# Mutational analysis of a minibinder against a phospholipase D-like protein

The target was a phospholipase D-like domain-containing protein from the Terrabacteria group.

Target sequence: MAKQSTQLQPSGQAMIYNFLLNEILASQLEGSYEFWIVSPWVTNLRLKKPYYVSFGEIVETKQEALHLFDILHQMAANGGKVYITVGSDKEYHPLLRQLSNKSDRIQVRVLSKLHTKAYVGRYGAINGSLNLTDGGVNQNFELFTYNHDERSIAELRNICVQHFEQGLLLS

Starting binder sequence: MDEEEILEASKRLMIKILEKKVEKLKEEGNEEIAEQFEEFIEKLRKSKGEDQFEVFAEISKELKKFKRRLK

A model of the two together, with the target as the first chain:
């Protein structure tokens, strides 16, 4: 897909956490911020120590455990917009419905036969085999790419936009 | 890959983001705010390991104050 600027295959958790941390701060710095998720499955992934210790100051929450949806809510609270396209497997839809119901800046759509996995911010994008689930992040051996070049980010964003436009609003 | 390399890459990316913001602020004539961001960049450059996350939190806290005043 895109030219890769970091391809060391480190612990998948570390790269995902660094990606999310940098994009939360980007959502505070940019006047028009968008975050795009395309994945067959998205859950409220619990972030593990040690990488979440600084998130407590950046994400406005009083919980000792930090979850993906807390991060997405903070991006929205910072004035960003979050667009999520997920597959038709209804197991995760109730949590995603709760997420979108709490903020007009977070939208979730469903697209059948979805096989794309991309997570796109302003300054980075991840694509590959990774699902944002406990199994995908914590239990499976995954290969994915963290992209930092503007061309790769823009191309992945366009793919996310196309998937979202074909999706149906989660009800 | 080790955790030190990941932390250093995250720091360098944040410095790039802040540097772009400084350039834009200067172009818009917001030199006092740009100077504050330059101080954050310097703190990040001097930080090592997990200490950089305390600087990230300081930046976020100051940005929240700024947004609140602008409403």
């Amino acid at each position: 897909m895109a030219k890769q600027s970091t391809q060391l295959q480190p612990s998948g958790q570390a790269m995902i956490y660094n990606f999310l941390l940098n994009e939360i701060l980007a959502s505070q710095l940019e006047g028009s911020y968008e975050f795009w998720i395309v994945s067959p499955w998205v859950t409220n992934l619990r972030l593990k120590k040690p990488y979440y210790v600084s998130f407590g100051e950046i994400v406005e929450t009083k919980q000792e455990a930090l979850h993906l949806f807390d991060i997405l809510h903070q991006m929205a609270a910072n004035g960003g917009k979050v667009y999520i396209t997920v597959g038709s497997d209804k197991e995760y839809h109730p949590l995603l419905r709760q997420l979108s119901n709490k903020s007009d800046r977070i939208q979730v759509r469903v697209l059948s036969k979805l096989h794309t996995k991309a997570y796109v911010g302003r300054y980075g994008a991840i694509n590959g085999s990774l699902n944002l689930t406990d199994g995908g992040v914590n239990q499976n051996f995954e290969l994915f790419t963290y992209n930092h070049d503007e061309r790769s980010i823009a191309e992945l964003r366009n793919i996310c936009v196309q998937h979202f436009e074909q999706g149906l609003l989660l009800s | 890959m080790d955790e030190e390399e990941i932390l250093e890459a995250s720091k360098r990316l944040m410095i790039k983001i802040l540097e772009k913001k400084v350039e834009k602020l200067k172009e818009e004539g917001n030199e006092e705010i740009a100077e504050q961001f330059e101080e954050f960049i310097e703190k990040l450059r001097k930080s090592k390991g997990e200490d950089q996350f305390e600087v990230f939190a300081e930046i976020s806290k100051e940005l929240k104050k700024f947004k609140r005043r602008l409403k």

All structures were predicted, and every binding outcome was computed from their interfaces rather than measured.

## 1. Lys61 to Met and Leu63 to Arg

Both mutations lay in binder helix 3, where Lys61 had no lasting target contact and Leu63 packed against target Gln28 and Leu29. The design underperformed in silico, and the starting sequence remained the current lead. No reliable pose was obtained. A charge beside target Leu29 may have been unfavorable, but the two mutations could not be separated.

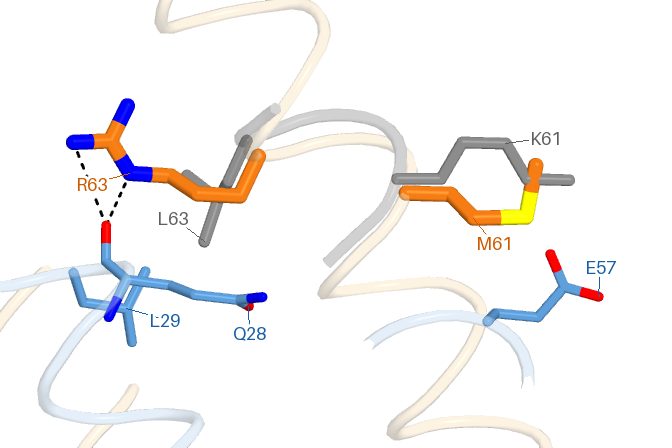
Leu63 to Arg and Lys61 to Met near target Gln28, Leu29 and Glu57, with old side chains gray, new ones orange and target residues blue. These views use one predicted model apiece and draw its polar contacts as dashes; the description keeps to bonds found in a majority of the models.

## 2. Met14 to Leu and Lys64 to Arg

Met14, in binder helix 1, rested on target Asn22 and Leu25. Lys64, in helix 3, hydrogen-bonded to the backbone of target Glu57 and Ile58 and formed a salt bridge with Glu60. The modelled interface was essentially unchanged, and neither mutation was kept. Leu14 still covered Leu25 and Arg64 reproduced the lysine's polar contacts, so the relevant chemistry appeared to be conserved.

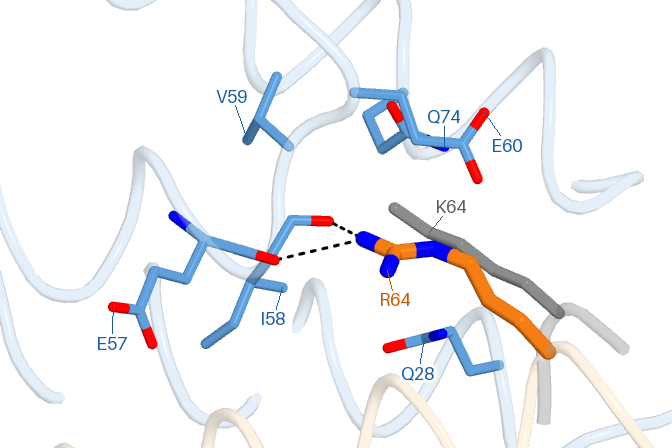
Lys64 to Arg beside target Glu57, Ile58 and Glu60.

## 3. Met1 to Gln and Ile6 to Val

The binder's terminal Met1 grazed target Ser11, while Ile6, in helix 1, packed on target Ala14. Predicted binding stayed level, leaving the current lead in place. Gln1 made no persistent contact, and Val6 lay against target Ser11, Ala14 and Met15, suggesting that a smaller hydrophobic residue sufficed there.

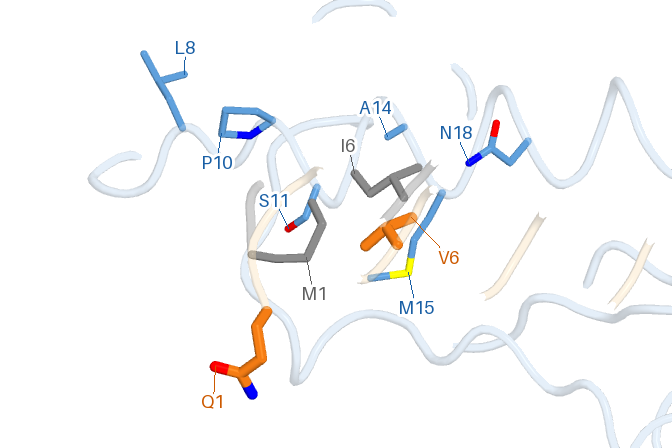
Ile6 to Val and Met1 to Gln near target Ser11, Ala14 and Met15.

## 4. Phe53 to Tyr and Ser60 to Tyr

In binder helix 3, Phe53 packed on target Leu21 and Ser54, while Ser60 hydrogen-bonded to target Gln28 and touched Ile58. The modelled interface improved, and this design became the current lead.

Tyr53 extended its packing to target Tyr17, Asn18 and Tyr51 and hydrogen-bonded to Asn18. Tyr60 covered target Ile24, Leu25, Gln28 and Ile58, with hydrogen bonds to Gln28 and Asn78. Tyrosine probably suited these sites because its ring can bury nonpolar surface while its hydroxyl reaches a nearby amide. The pair was favorable even though binder Lys64 lost its salt bridge.

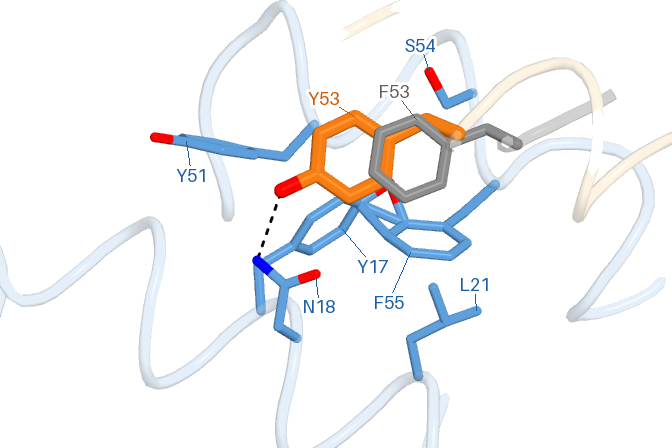
Phe53 to Tyr among target Tyr17, Asn18, Leu21 and Tyr51.

## 5. Phe56 to Met

Phe56, in binder helix 3, sat against a hydrophobic patch formed by target Leu21, Leu25, Phe55 and Ile58. The mutation was predicted neither to stabilize nor to destabilize the complex and was not retained. Met56 packed only on Leu25, so the contacts did not readily explain this tolerance.

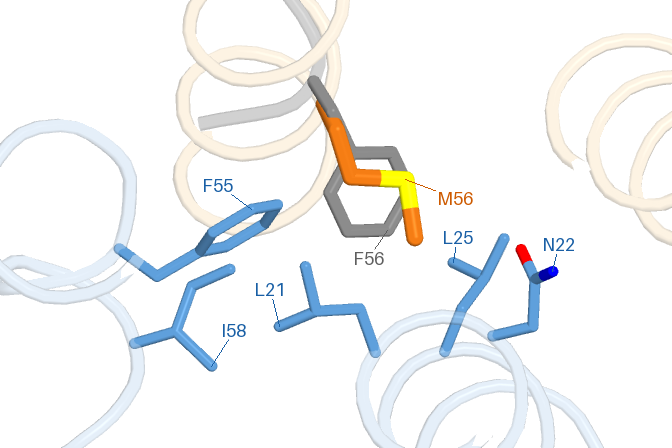
Phe56 to Met near target Leu21, Leu25, Phe55 and Ile58.

## 6. Tyr53 to Phe and Tyr60 to Phe

These mutations removed the hydroxyls from binder Tyr53, which hydrogen-bonded to target Asn18, and Tyr60, which bonded to target Gln28 and Asn78. The modelled interaction got weaker, so both tyrosines stayed. Phe60 preserved the ring's packing without the hydrogen bonds, whereas Phe53 kept only target Leu21. At least one hydroxyl therefore seemed to matter, perhaps partly by positioning its ring.

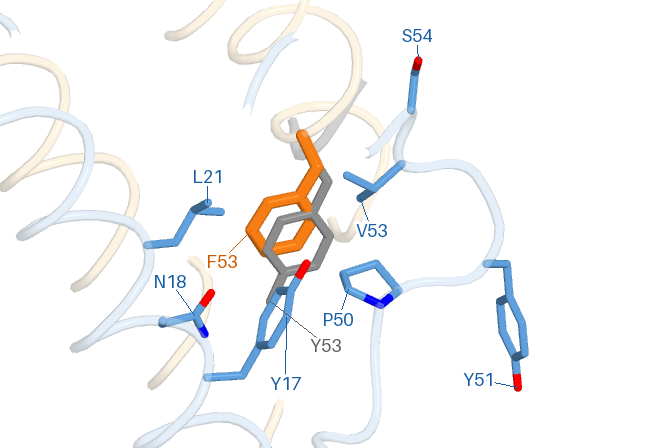
Tyr53 to Phe near target Tyr17, Asn18, Leu21 and Tyr51.

## 7. Tyr53 to Ser

Binder Tyr53, lodged among target Tyr17, Asn18, Leu21, Tyr51 and Ser54, was the sole residue mutated. The modelled interface deteriorated sharply, and the current lead stood. Ser53 offered only a hydrogen bond to Ser54, and binder Ser10 also lost its bond to target Asn18. A hydroxyl on a short side chain apparently could not replace the ring's reach and buried surface.

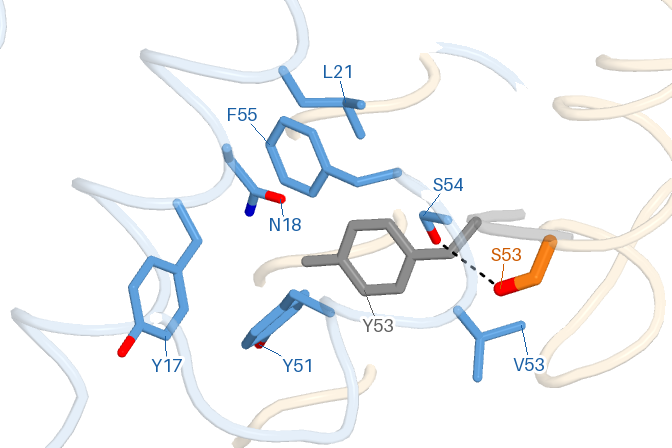
Tyr53 to Ser near target Asn18, Leu21 and Ser54.

## 8. Leu13 to Phe

Leu13, in binder helix 1, packed on target Asn22 and Tyr123. Its replacement was predicted to destabilize the complex and was discarded. Phe13 touched target Met1, Tyr123 and His148 but left Asn22, and binder Tyr53 lost contact with target Tyr17. The bulkier ring may have disturbed the seating of the binder.

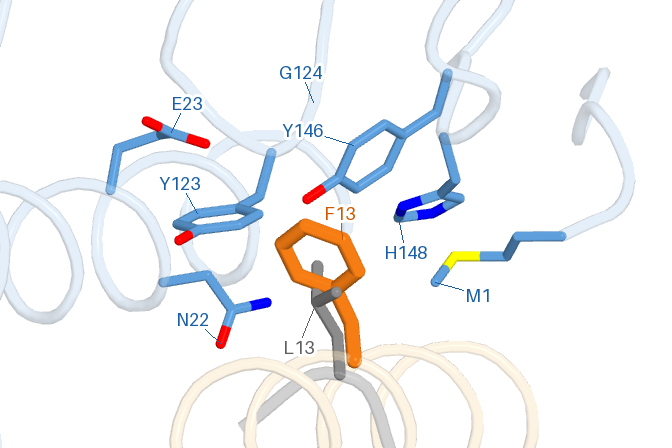
Leu13 to Phe near target Asn22, Tyr123 and His148.

## 9. Ala9 to Leu

Ala9, also in binder helix 1, had no consistent contact with the target. With leucine there, the modelled interaction got much stronger, and the design took over as the current lead. Leu9 packed against target Tyr146 and His148, probably covering ring surfaces that alanine was too short to reach. Binder Leu13 shifted from target Asn22 and Tyr123 toward His148, while binder Lys16 met Tyr123 and Ile17 met target Ala26.

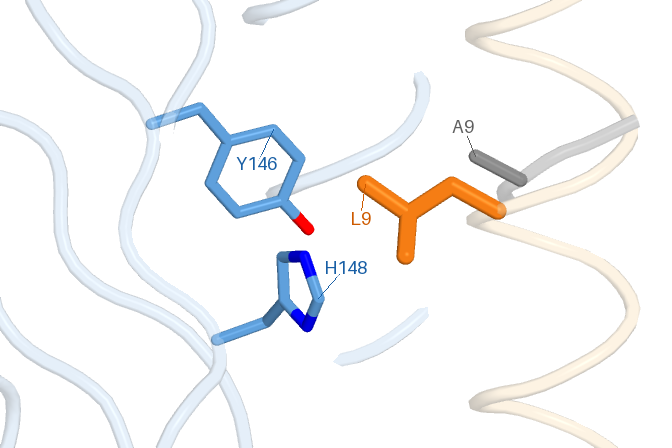
Ala9 to Leu beside target Tyr146 and His148.

## 10. Lys21 to Phe and Leu63 to Ile

Binder Lys21, in helix 1, only brushed target Leu29, on which Leu63 packed from helix 3. The double mutant outperformed the current lead in silico and replaced it. Phe21 packed on Leu29, Ile63 contacted both Gln28 and Leu29, and binder Lys67 gained a hydrogen bond to the Gln28 backbone. A more hydrophobic enclosure of Leu29 was a plausible cause, although neither mutation was tested alone.

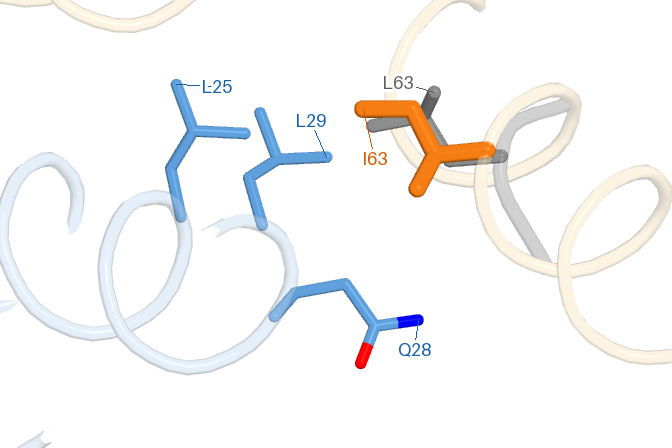
Leu63 to Ile near target Leu25, Gln28 and Leu29.

## 11. Leu13 to Phe and Glu54 to Ile

Binder Leu13 now made only glancing contact with target Asn22, Tyr123, Tyr146 and His148, and Glu54, in helix 3, had no steady partner. The modelled interface deteriorated, and both mutations were dropped. Phe13 packed on His148 and Ile54 on target Tyr52. Design 8 pointed to the phenylalanine as the likelier cause, leaving the effect of Ile54 unresolved.

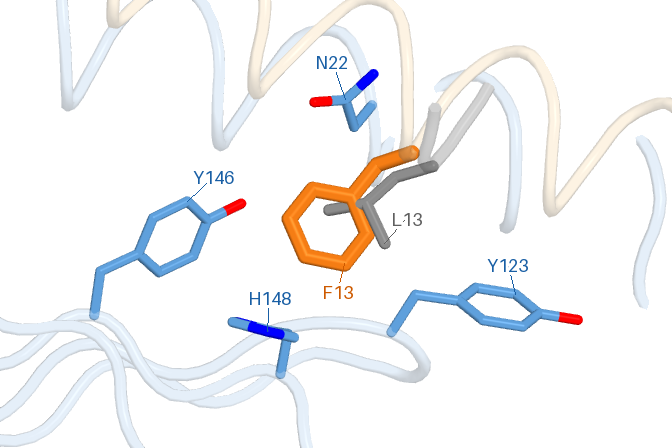
Leu13 to Phe among target Asn22, Tyr123, Tyr146 and His148.

## 12. Arg12 to Lys and Glu50 to Asp

Binder Arg12, in helix 1, lightly touched target His148, as Glu50, in helix 3, did target Pro50. The design performed on a par with the current lead in silico and was not adopted. Lys12 had no stable contact, while Asp50 packed on Pro50. Both mutations preserved charge at the rim of the interface, which probably limited their effect.

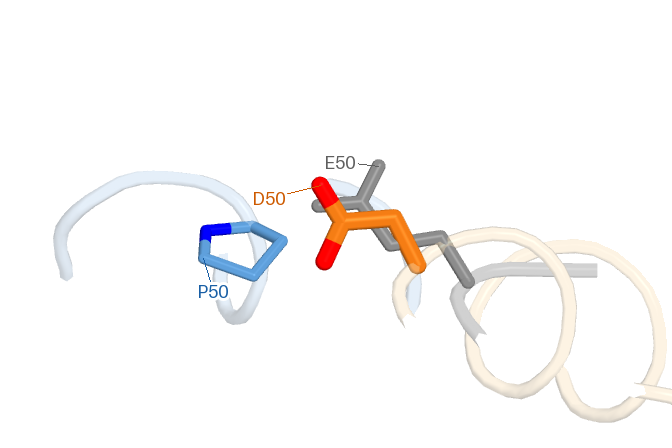
Glu50 to Asp beside target Pro50.

## 13. Leu13 to Phe

Binder Leu13, loosely bordered by target Asn22, Tyr123, Tyr146 and His148, was mutated alone, now with Leu9 present. The modelled interaction got weaker, so leucine was retained. Phe13 packed on Tyr123 and His148, but binder Lys20 came close to the like-charged target Arg122, and binder Met1 lost target Ser5 and Gln7. As in design 8, the ring seemed to be accommodated at a cost elsewhere.

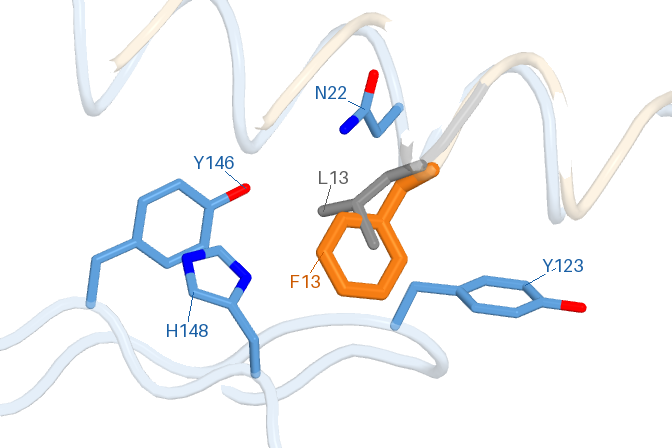
Leu13 to Phe near target Tyr123 and His148.

## 14. Leu9 to Ser and Tyr53 to Trp

Binder Leu9 packed on target Tyr146 and His148, while Tyr53 contacted target Tyr17, Leu21 and Tyr51 and hydrogen-bonded to Asn18. Together the mutations were predicted to destabilize the complex severely, and the current lead was unchanged. Ser9 scarcely reached His148, and Trp53 kept Tyr17 and Leu21 but lost Asn18 and Tyr51. Both sites probably suffered, so the cost of tryptophan itself remained unknown.

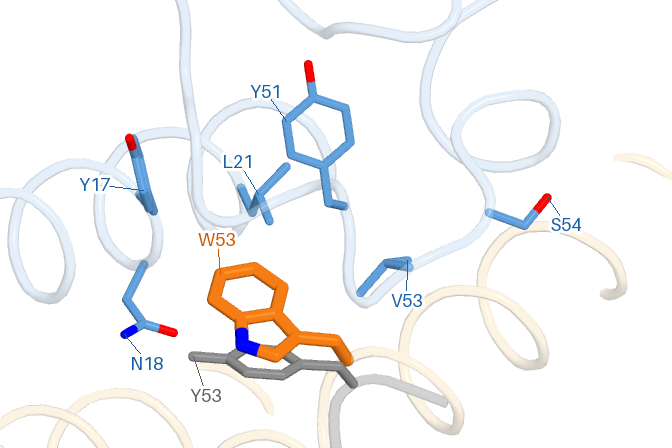
Tyr53 to Trp near target Tyr17, Asn18, Leu21 and Tyr51.

## 15. Ile6 to Met and Phe21 to Tyr

In binder helix 1, Ile6 lay on target Ala14, Met15 and Asn18, and Phe21 on target Leu29. The modelled interaction held roughly steady, and neither mutation was carried forward. Met6 exchanged Ala14 for target Tyr146, while Tyr21 still packed on Leu29. Both sites appeared to tolerate related side chains, and the added hydroxyl found no hydrogen-bonding partner on the target.

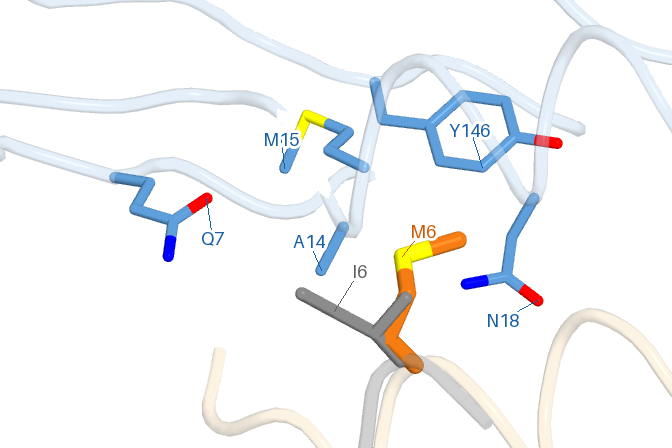
Ile6 to Met near target Ala14, Met15, Asn18 and Tyr146.

## 16. Leu9 to Asn and Tyr53 to Gln

Amide side chains replaced binder Leu9, which covered target Tyr146 and His148, and Tyr53, which engaged target Tyr17, Asn18, Leu21 and Tyr51. This design underperformed in silico by a wide margin and was set aside. Asn9 lay against target Met1 and Gln4 instead, and Gln53 merely skimmed target Tyr52 and Val53. The polar residues presumably could not supply the nonpolar surface that had held both patches.

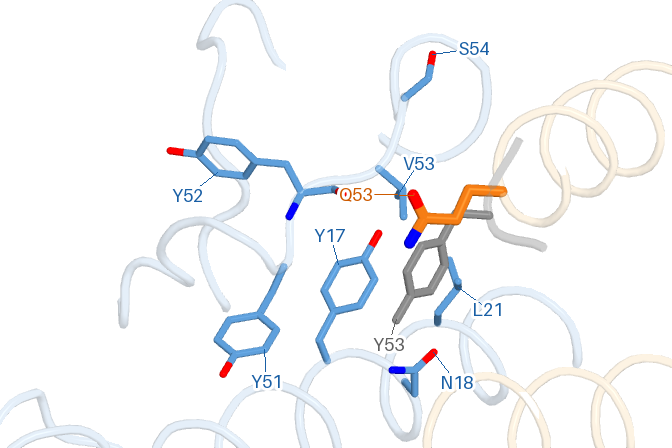
Tyr53 to Gln near target Asn18, Leu21, Tyr52 and Val53.

## 17. Leu13 to Ile

Binder Leu13, in slight contact with target Asn22, Tyr123, Tyr146 and His148, was exchanged for its isomer. The modelled interface neither improved nor deteriorated appreciably, and the current lead was kept. Ile13 packed on Asn22, Tyr123 and Tyr146, suggesting that the site accepted a leucine-sized residue more readily than a ring. Binder Met1 again lost target Ser5 and Gln7, so that loss alone was unlikely to explain design 13.

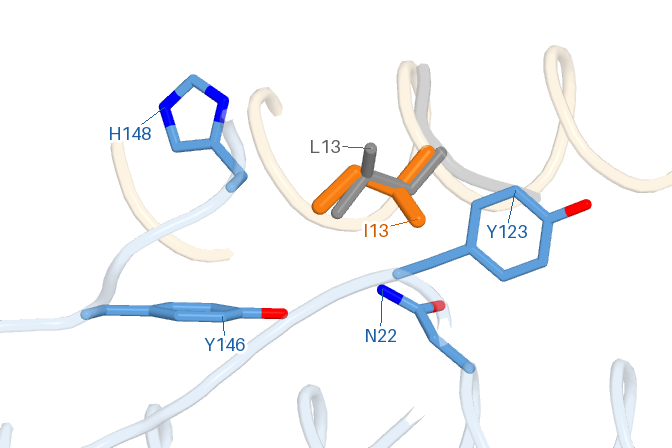
Leu13 to Ile near target Asn22, Tyr123 and Tyr146.

## Final design and interface preferences

Design 10 was the best overall, carrying Ala9 to Leu, Lys21 to Phe, Phe53 to Tyr, Ser60 to Tyr and Leu63 to Ile. It far outperformed the starting binder in silico, and its interface was predicted with confidence.

Final binder sequence: MDEEEILELSKRLMIKILEKFVEKLKEEGNEEIAEQFEEFIEKLRKSKGEDQYEVFAEIYKEIKKFKRRLK

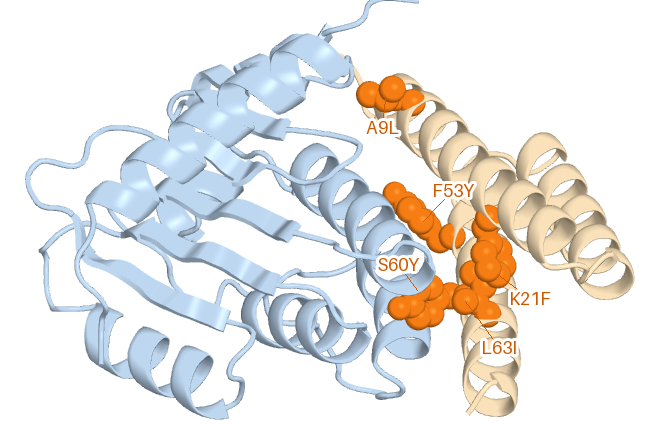
The final complex, with the target pale blue, the binder pale orange and side chains that differ from the start shown as orange spheres.

The predictions favored a binder whose helices 1 and 3 covered target Leu21, Leu25 and Leu29 with nonpolar side chains while hydrogen-bonding to neighboring amides. The clearest preferences were for leucine at binder position 9, against target Tyr146 and His148, and tyrosine at 53, packing on target Tyr17, Leu21 and Tyr51 and bonding to Asn18. Tyrosine at 60, reaching target Asn78, was favored jointly with Tyr53, as was an aromatic residue at 21 together with isoleucine at 63 around target Leu29.

Binder positions 6, 14 and 56 tolerated the hydrophobic alternatives tried, and 64 accepted lysine or arginine opposite target Glu60. The predictions argued against phenylalanine at 13, serine at 53, removing both tyrosine hydroxyls, and combining Met61 with Arg63. Small or polar residues at 9 were also best avoided, although serine and asparagine were tried there only alongside mutations at 53.